A histidine set among methionines marks the binding site on the target, the copper chaperone PCu(A)C from Hyphomicrobiales. Every structure and effect on binding described here is computed rather than measured.

Target sequence: MKNIAHTLACFAAVLALAGSSAQAGDATAGDIVITQAWSRATPSGAKVAGGYLTIENKGAAPDRLISGSGDVAGKFEIHEMAMNNGVMTMRPLDKGLSIEPGKTVKLAPGGHHLMLMDLKQPLKEGDKVPVTLQFEKAGKVTLSLDVQSVGAKGPAGADKK

Starting design, an 88-residue minibinder: MLTKEDLEAIAEAFKLVEKQLKKEIKDPKTRKKVLQYLQFMVVEAFNLMVDQNERYKKFVVRLEVEGVRLVLIVDKNLKVEVRDDVDQ

A model of the two together, with the target as the first chain:
């Protein structure tokens, strides 16, 4: 029988379609790309948790993160933390967080963060927490926060940069 | 990195802080919001202590929300001094 090269055409192209890019925590809406979404496990009795992620605006126009929501919490706020003259402060960003064209904004401990308030139950390490973010231009994007240890400094494997 | 022992100390301190806030903030909605802000900031302060290898230092946390002004002194024992500047 033959061993004709028919096999060539069918196979590799099909595998290329499997490039759905199963990036953990990644999400896209319009020109907005969100990566490295994570949170920390919470102490017993805590009613608040942080949410962290990286937002890239690949578009030519500015966009703005306005709000968030999720079944895990009663309310979301966007906050900025600062250390001034040895004093730690925190303030809500009532107007949201601007992402300029071509720029990347990182929400991380000690800086900007999502604040998940009226938490319905503690976050446990290993949980995946669905949240929805609302952008002024890009609209809604749904993603999961990967819950890390209480002392985590970033998502799993985030020490690359 | 924060340990399980650190988490237990933080959880215990939140109970004490809540008792203190009940005495100083009468509005339950305001008290709840203040407590949640404090819980978040205290965890962050402990993480900064560990990151900077300064477990025994004190951090000053300043909070102003809905007319309530608080200054917290956070250390390894999680001692809290609540001060309402509007009292005078």
């Amino acid at each position: 029988m033959k061993n004709i090269a028919h096999t060539l055409a069918c196979f590799a192209a099909v595998l290329a379609l499997a490039g759905s890019s199963a990036q953990a925590g990644d999400a896209t809406a319009g020109d907005i790309v969100i990566t490295q979404a994570w949170s920390r496990a919470t102490p017993s009795g805590a009613k608040v948790a942080g949410g962290y992620l990286t937002i890239e605006n690949k578009g030519a126009a500015p966009d703005r993160l306005i709000s968030g929501s999720g079944d895990v919490a009663g309310k979301f706020e966007i906050h900025e933390m600062a250390m001034n003259n040895g004093v730690m402060t925190m303030r809500p960003l009532d107007k949201g967080l601007s992402i300029e064209p071509g720029k990347t904004v990182k929400l991380a401990p000690g800086g900007h963060h999502l604040m998940l308030m009226d938490l319905k139950q503690p976050l446990k390490e290993g949980d995946k927490v669905p949240v929805t973010l609302q952008f002024e231009k890009a609209g809604k994007v749904t993603l999961s926060l990967d819950v890390q240890s209480v002392g985590a400094k970033g998502p799993a494997g985030a020490d690359k940069k | 990195m924060l340990t399980k022992e650190d988490l237990e100390a933080i959880a215990e301190a939140f109970k004490l802080v809540e008792k203190q806030l009940k005495k100083e903030i009468k509005d339950p909605k305001t008290r709840k919001k203040v407590l949640q802000y404090l819980q978040f900031m205290v965890v962050e302060a402990f993480n900064l202590m560990v990151d900077q290898n300064e477990r025994y230092k004190k951090f000053v946390v300043r909070l102003e929300v809905e007319g309530v002004r608080l200054v917290l002194i956070v250390d390894k024992n999680l001692k809290v001094e609540v001060r309402d500047d509007v009292d005078q």

The binder's second helix lies across this histidine, H113, and the target's M81, M88, M90 and M115, while its first strand pairs with the target backbone at M88. Each variant is made from, and compared with, the best design so far, called the reference.

## Variant 1

Q39W with L48Y is favored by the calculation and becomes the reference. In helix 2, binder W39 trades a hydrogen bond to the target's K47 backbone for packing against P43, while binder Y48 rests on target M83, which the leucine only grazed. Added nonpolar contact may explain the gain, although neither substitution is isolated.

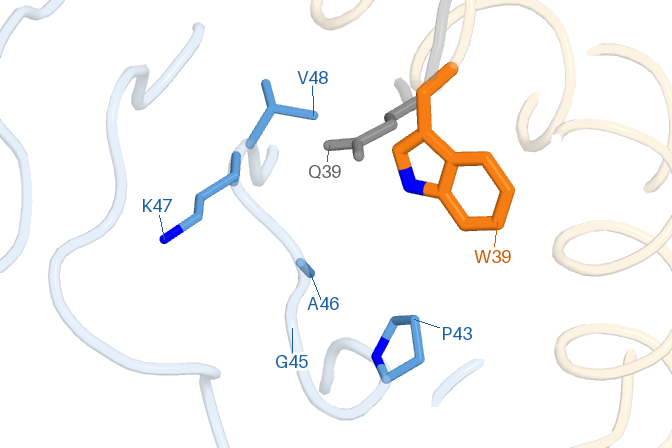
Q39W beside target P43, K47 and V48, with the old side chain gray, the new one orange and target residues blue. Here and below, any dashes link polar atoms that lie close in one sampled model; the text counts only contacts that most of the models share.

## Variant 2

The calculation disfavors L2E with F40N. Binder F40, in helix 2, fills a largely nonpolar patch on the target. Asparagine hydrogen-bonds to target H113 there but no longer reaches A49, G50 or M81. Binder L2, in the N-terminal loop, had little contact to lose, so the smaller, polar residue at 40 is the likelier cause.

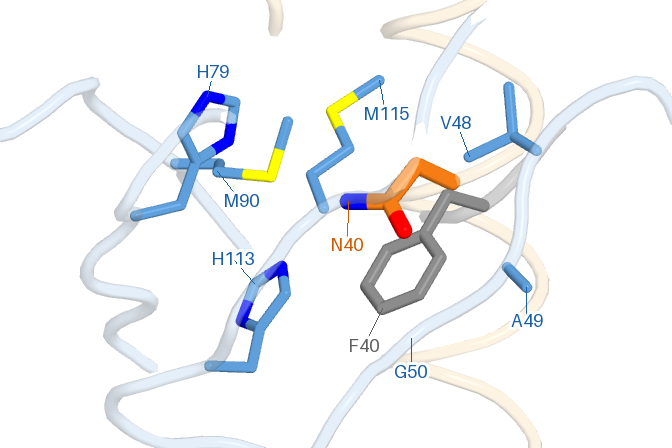
F40N among target V48, A49, G50, M90, H113 and M115.

## Variant 3

Combining F40Q and E44W is predicted to be damaging. Binder Q40 retains only target V48 and M115. One helical turn along, binder W44 lies against target M81, P109 and G110 but forfeits the glutamate's salt bridge to R40 and hydrogen bond to Y52. Both reduced packing at 40 and lost charge pairing may contribute.

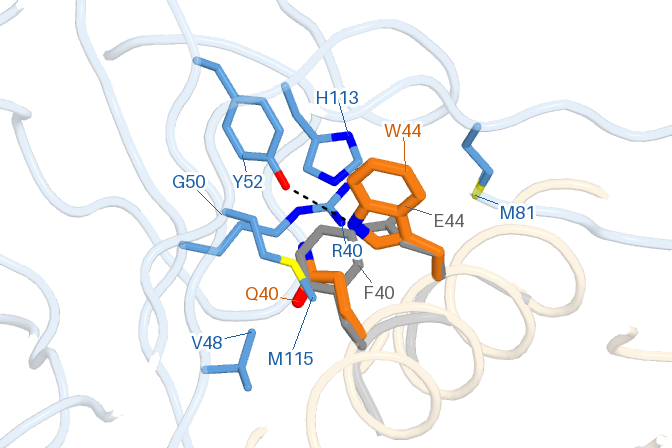
F40Q and E44W with target R40, V48, Y52, M81 and M115.

## Variant 4

Y37N, E44Y and Y56Q are together disfavored. In helix 2, binder N37 lacks the tyrosine's hydrogen bonds to target E77 and H79. Binder Y44 keeps the methionine contacts but cannot form a salt bridge with target R40, and binder loop residue 56 releases target G86. The lost polar interactions plausibly account for the result.

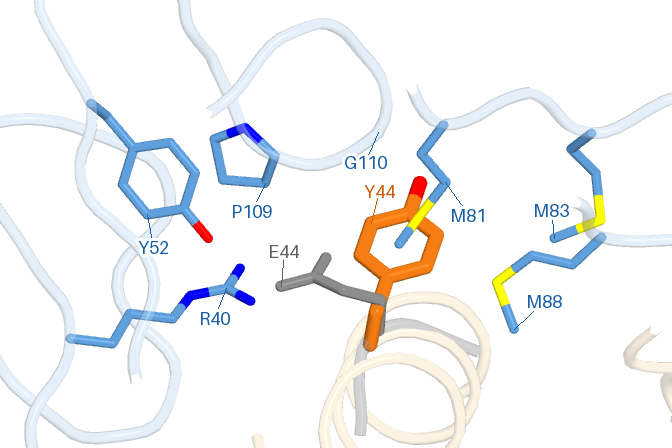
E44Y near target R40, M81, M88, P109 and G110.

## Variant 5

The combination of A11E, W39Q and F40L is predicted to be advantageous and is carried forward, along with Y48, as the reference. In helix 1, binder E11 reaches target P43 and S44 and hydrogen-bonds to the S44 backbone, where alanine made no lasting contact. The restored binder Q39 bonds to the target backbone at G45 and K47. Binder L40 covers less than phenylalanine but remains nonpolar against target A49, H113 and M115. Closer engagement of the target's P43–K47 loop is a reasonable explanation, though the individual effects cannot be separated.

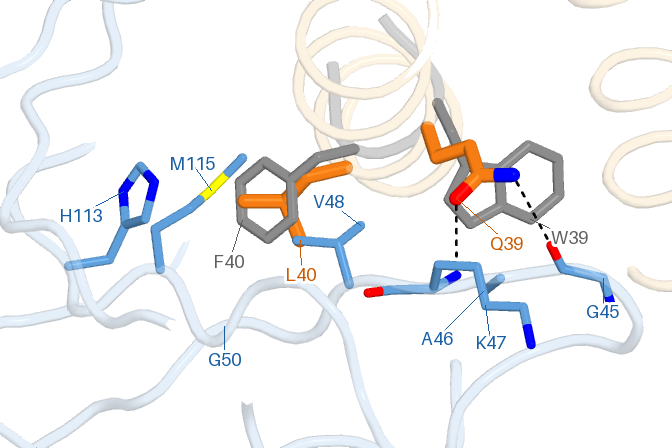
F40L and W39Q with target G45, A46, K47, H113 and M115.

## Variant 6

M1G, Q36I and V65R are predicted to be tolerated, leaving the reference unchanged. In helix 2, binder I36 preserves packing against target K47, V48 and M117 but gives up hydrogen bonding to D118. Binder R65, in strand 1, newly reaches target P92 and the M90 backbone, which could compensate. Binder residue 1 stays out of the interface.

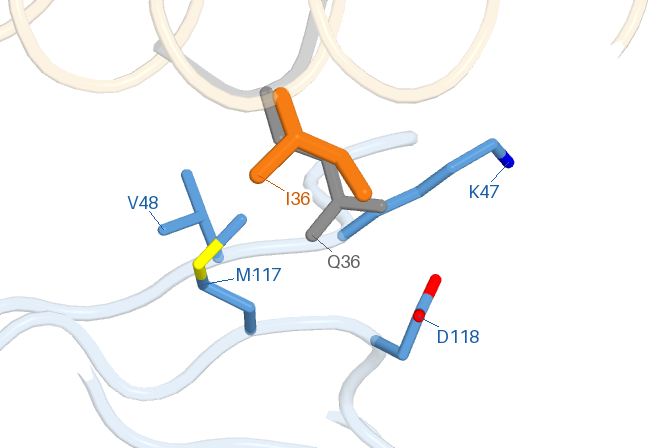
Q36I beside target K47, V48, M117 and D118.

## Variant 7

M1N, Q36I and A45L make little computed difference and are not retained. Binder I36 again loses target D118 while holding V48 and M117. Binder L45, in helix 2, meets target M88 more fully than alanine did, and binder N1 makes no stable contact. The hydrogen bonds from position 36 appear dispensable in this setting.

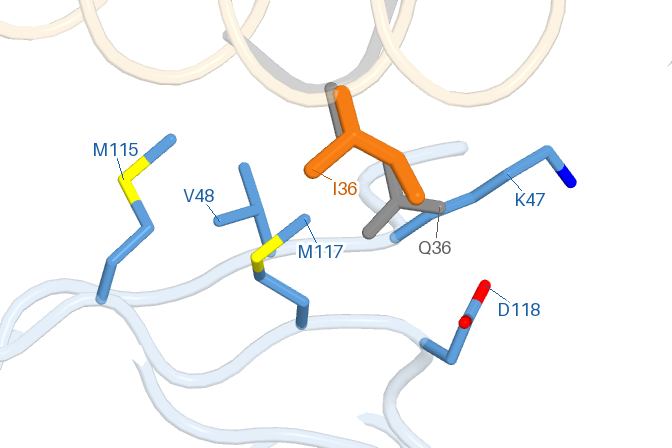
Q36I with target V48, M115, M117 and D118.

## Variant 8

Q36I with F59I is neutral in the calculation, so the reference stands. Binder I59, in strand 1, gains contact with target M83 and M88, while binder I36 again sits on target V48 and M117. Its tolerance alongside different partner substitutions suggests that nonpolar packing is sufficient at 36.

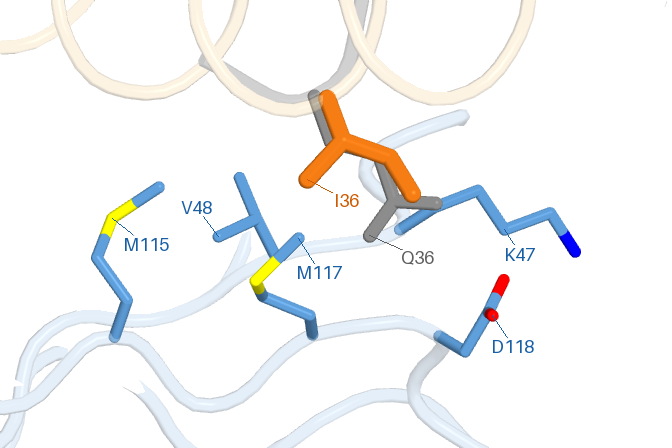
Q36I and the surrounding target K47, V48, M115, M117 and D118.

## Variant 9

The pair K32F and Q36K is predicted to be tolerated but is not adopted. Binder residue 32 loses its salt bridge to target D118, and binder K36, one turn along helix 2, forms one instead while preserving the glutamine's packing. The charge pair seems simply to move.

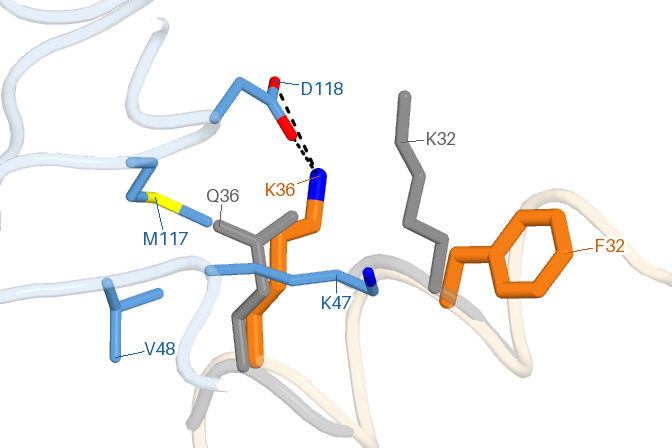
Q36K and K32F near target K47, V48, M117 and D118.

## Variant 10

With E11P and Y48I, the prediction is essentially unchanged and the reference is kept. Binder P11 touches target S44 but loses the backbone hydrogen bond and P43, and binder I48 leaves target M83. New contacts from binder F14 to target G45 and binder N47 to target G151 may offset this. Neither replaced side chain appears essential.

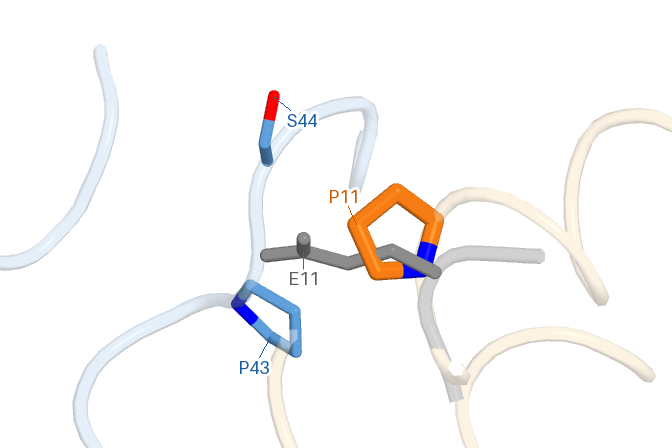
E11P beside target P43 and S44.

## Variant 11

L40E, E44Q and A45P are together strongly disfavored by the calculation. Binder E40 hydrogen-bonds to target H113 but brings a charge into the mostly nonpolar patch that leucine occupied. Binder Q44 loses the salt bridge to target R40 and keeps only M81. Binder P45 contacts target M88, but proline lacks a backbone amide hydrogen and may strain helix 2. All three could contribute.

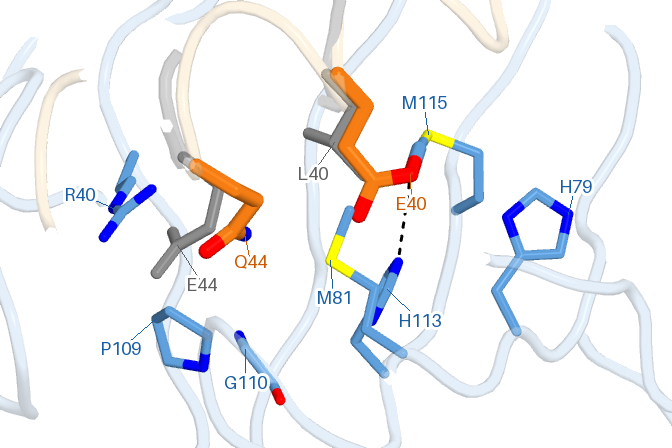
L40E and E44Q among target R40, M81, H113 and M115.

## Variant 12

Q39L with E44K is predicted to be severely damaging. Binder L39 lies against target A46 and V48 but cannot reproduce the glutamine's hydrogen bonds to the loop backbone. Binder K44 bonds to target H113 and the P109 backbone, yet replaces the acidic partner of target R40 with a positive charge. The charge reversal probably outweighs the new bonds, and the loss at 39 may add to it.

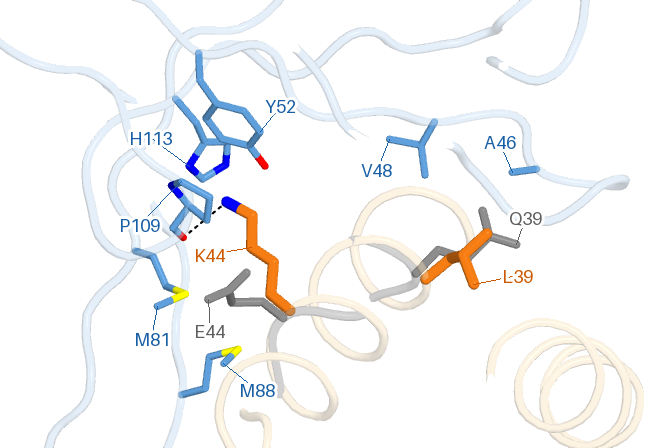
E44K and Q39L with target A46, V48, M81, P109 and H113.

## Variant 13

The calculation disfavors the set Q36W, Q39H and R62Y. Binder W36 touches target M117 and D118 without hydrogen bonding, and binder K32 loses its salt bridge to D118. Binder H39 keeps target A46 but not the bonds to G45 and K47. Binder Y62 preserves strand pairing with target M88 and adds contact with T89, so the helix substitutions are the more probable cause.

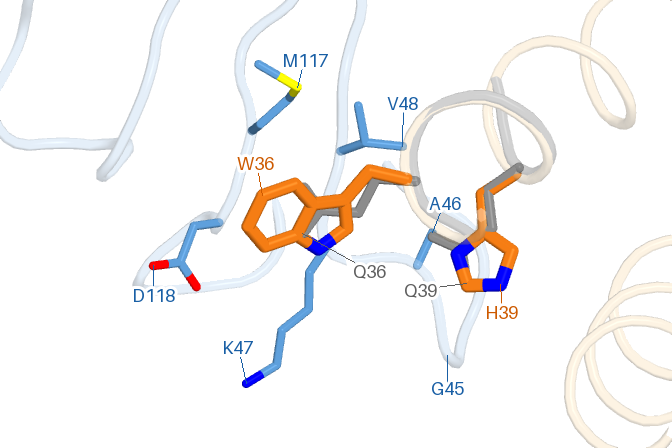
Q36W and Q39H near target G45, A46, K47, M117 and D118.

## Variant 14

Introducing E11Q, N47Y and Y48N is predicted to be damaging. Binder Q11 loses target P43 and the S44 hydrogen bond, and binder L7 and V43 also leave P43. In helix 2, binder Y47 shifts the asparagine's hydrogen bond from the backbone of target V150 to that of G151, while binder N48 still touches target M83. Positions 11 and 48 accepted other substitutions in variant 10, so suspicion falls on the bulk of Y47 or the wider retreat from target P43.

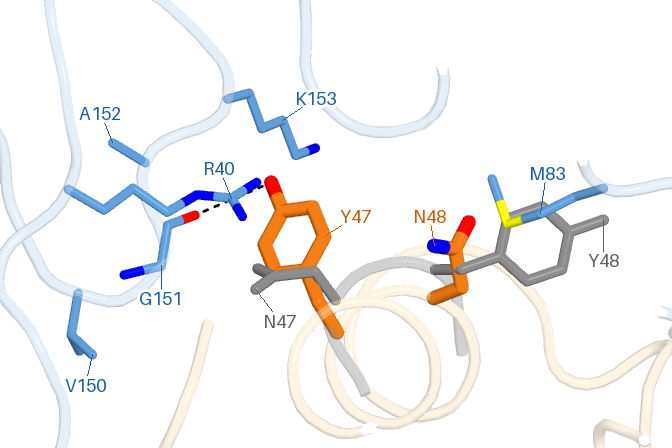
N47Y and Y48N with target M83, V150, G151 and K153.

## Variant 15

L7M, F14L and D51S are tolerated in the calculation without displacing the reference. In helix 1, binder M7 keeps target V150 but not P43, and binder L14 covers target P43 and A46 as phenylalanine did. Binder S51, in helix 2, gives up the salt bridge to target K153, suggesting that this charge pair contributes little.

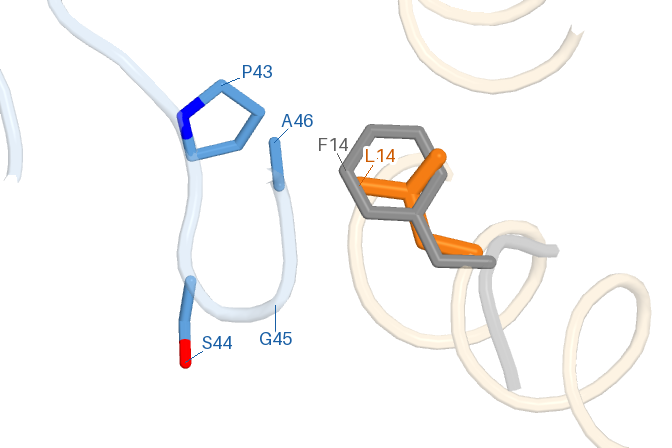
F14L beside target P43, S44, G45 and A46.

## Variant 16

L7I with V61A has no clear predicted effect and is not carried forward. Binder I7 holds target V150 and releases P43, while binder A61, in strand 1, still meets target M88. A small side chain appears adequate at this strand position.

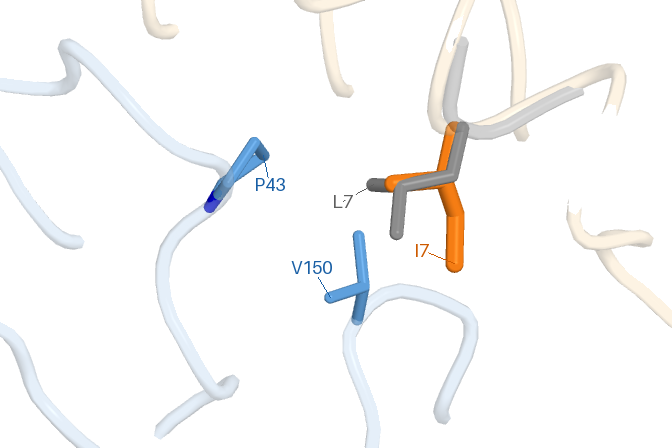
L7I with target P43 and V150.

## Variant 17

I10L, Q36E and Q39N are jointly disfavored by the calculation. Binder L10, in helix 1, maintains contact with target P43. Binder E36 still bonds to the backbone of target D118 but places a negative charge near its carboxylate. The shorter binder N39 only skims the target loop, losing the glutamine's bonds to G45 and K47. Repulsion and reduced reach are both plausible causes.

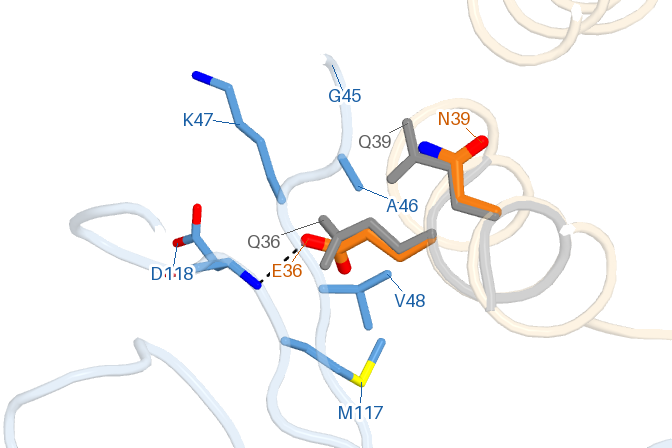
Q36E and Q39N among target G45, K47, V48, M117 and D118.

## Final design and target preferences

The best design is variant 5, which is favored over the start and has a confidently predicted interface. Its net substitutions are A11E, F40L and L48Y.

Final sequence: MLTKEDLEAIEEAFKLVEKQLKKEIKDPKTRKKVLQYLQLMVVEAFNYMVDQNERYKKFVVRLEVEGVRLVLIVDKNLKVEVRDDVDQ

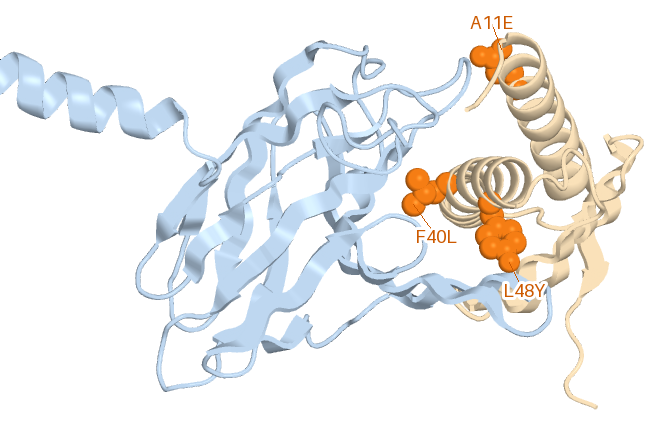
The final complex, with the target pale blue, the binder pale orange and side chains that differ from the start as orange spheres.

Because every variant combines substitutions, preferences at single positions are inferences. The predictions favor an interface carried by binder helix 2, with leucine or phenylalanine at 40 against target H113 and M115, and glutamate at 44 paired with target R40. Tyrosine at binder 37 suits target E77 and H79. Glutamine at binder 39 reaches the target's loop backbone, although tryptophan also appears in a favored variant. On either side, binder helix 1 covers target P43 and strand 1 pairs with target M88.

Binder position 36 accepts glutamine, isoleucine or lysine, and positions 7, 11, 14, 48, 51 and 61 allow some variation. The predictions argue against polar or charged residues at binder 40 and against replacing E44, especially with lysine. More tentatively, they disfavor leucine, histidine or asparagine at 39, glutamate or tryptophan at 36, tyrosine at 47, and proline within helix 2.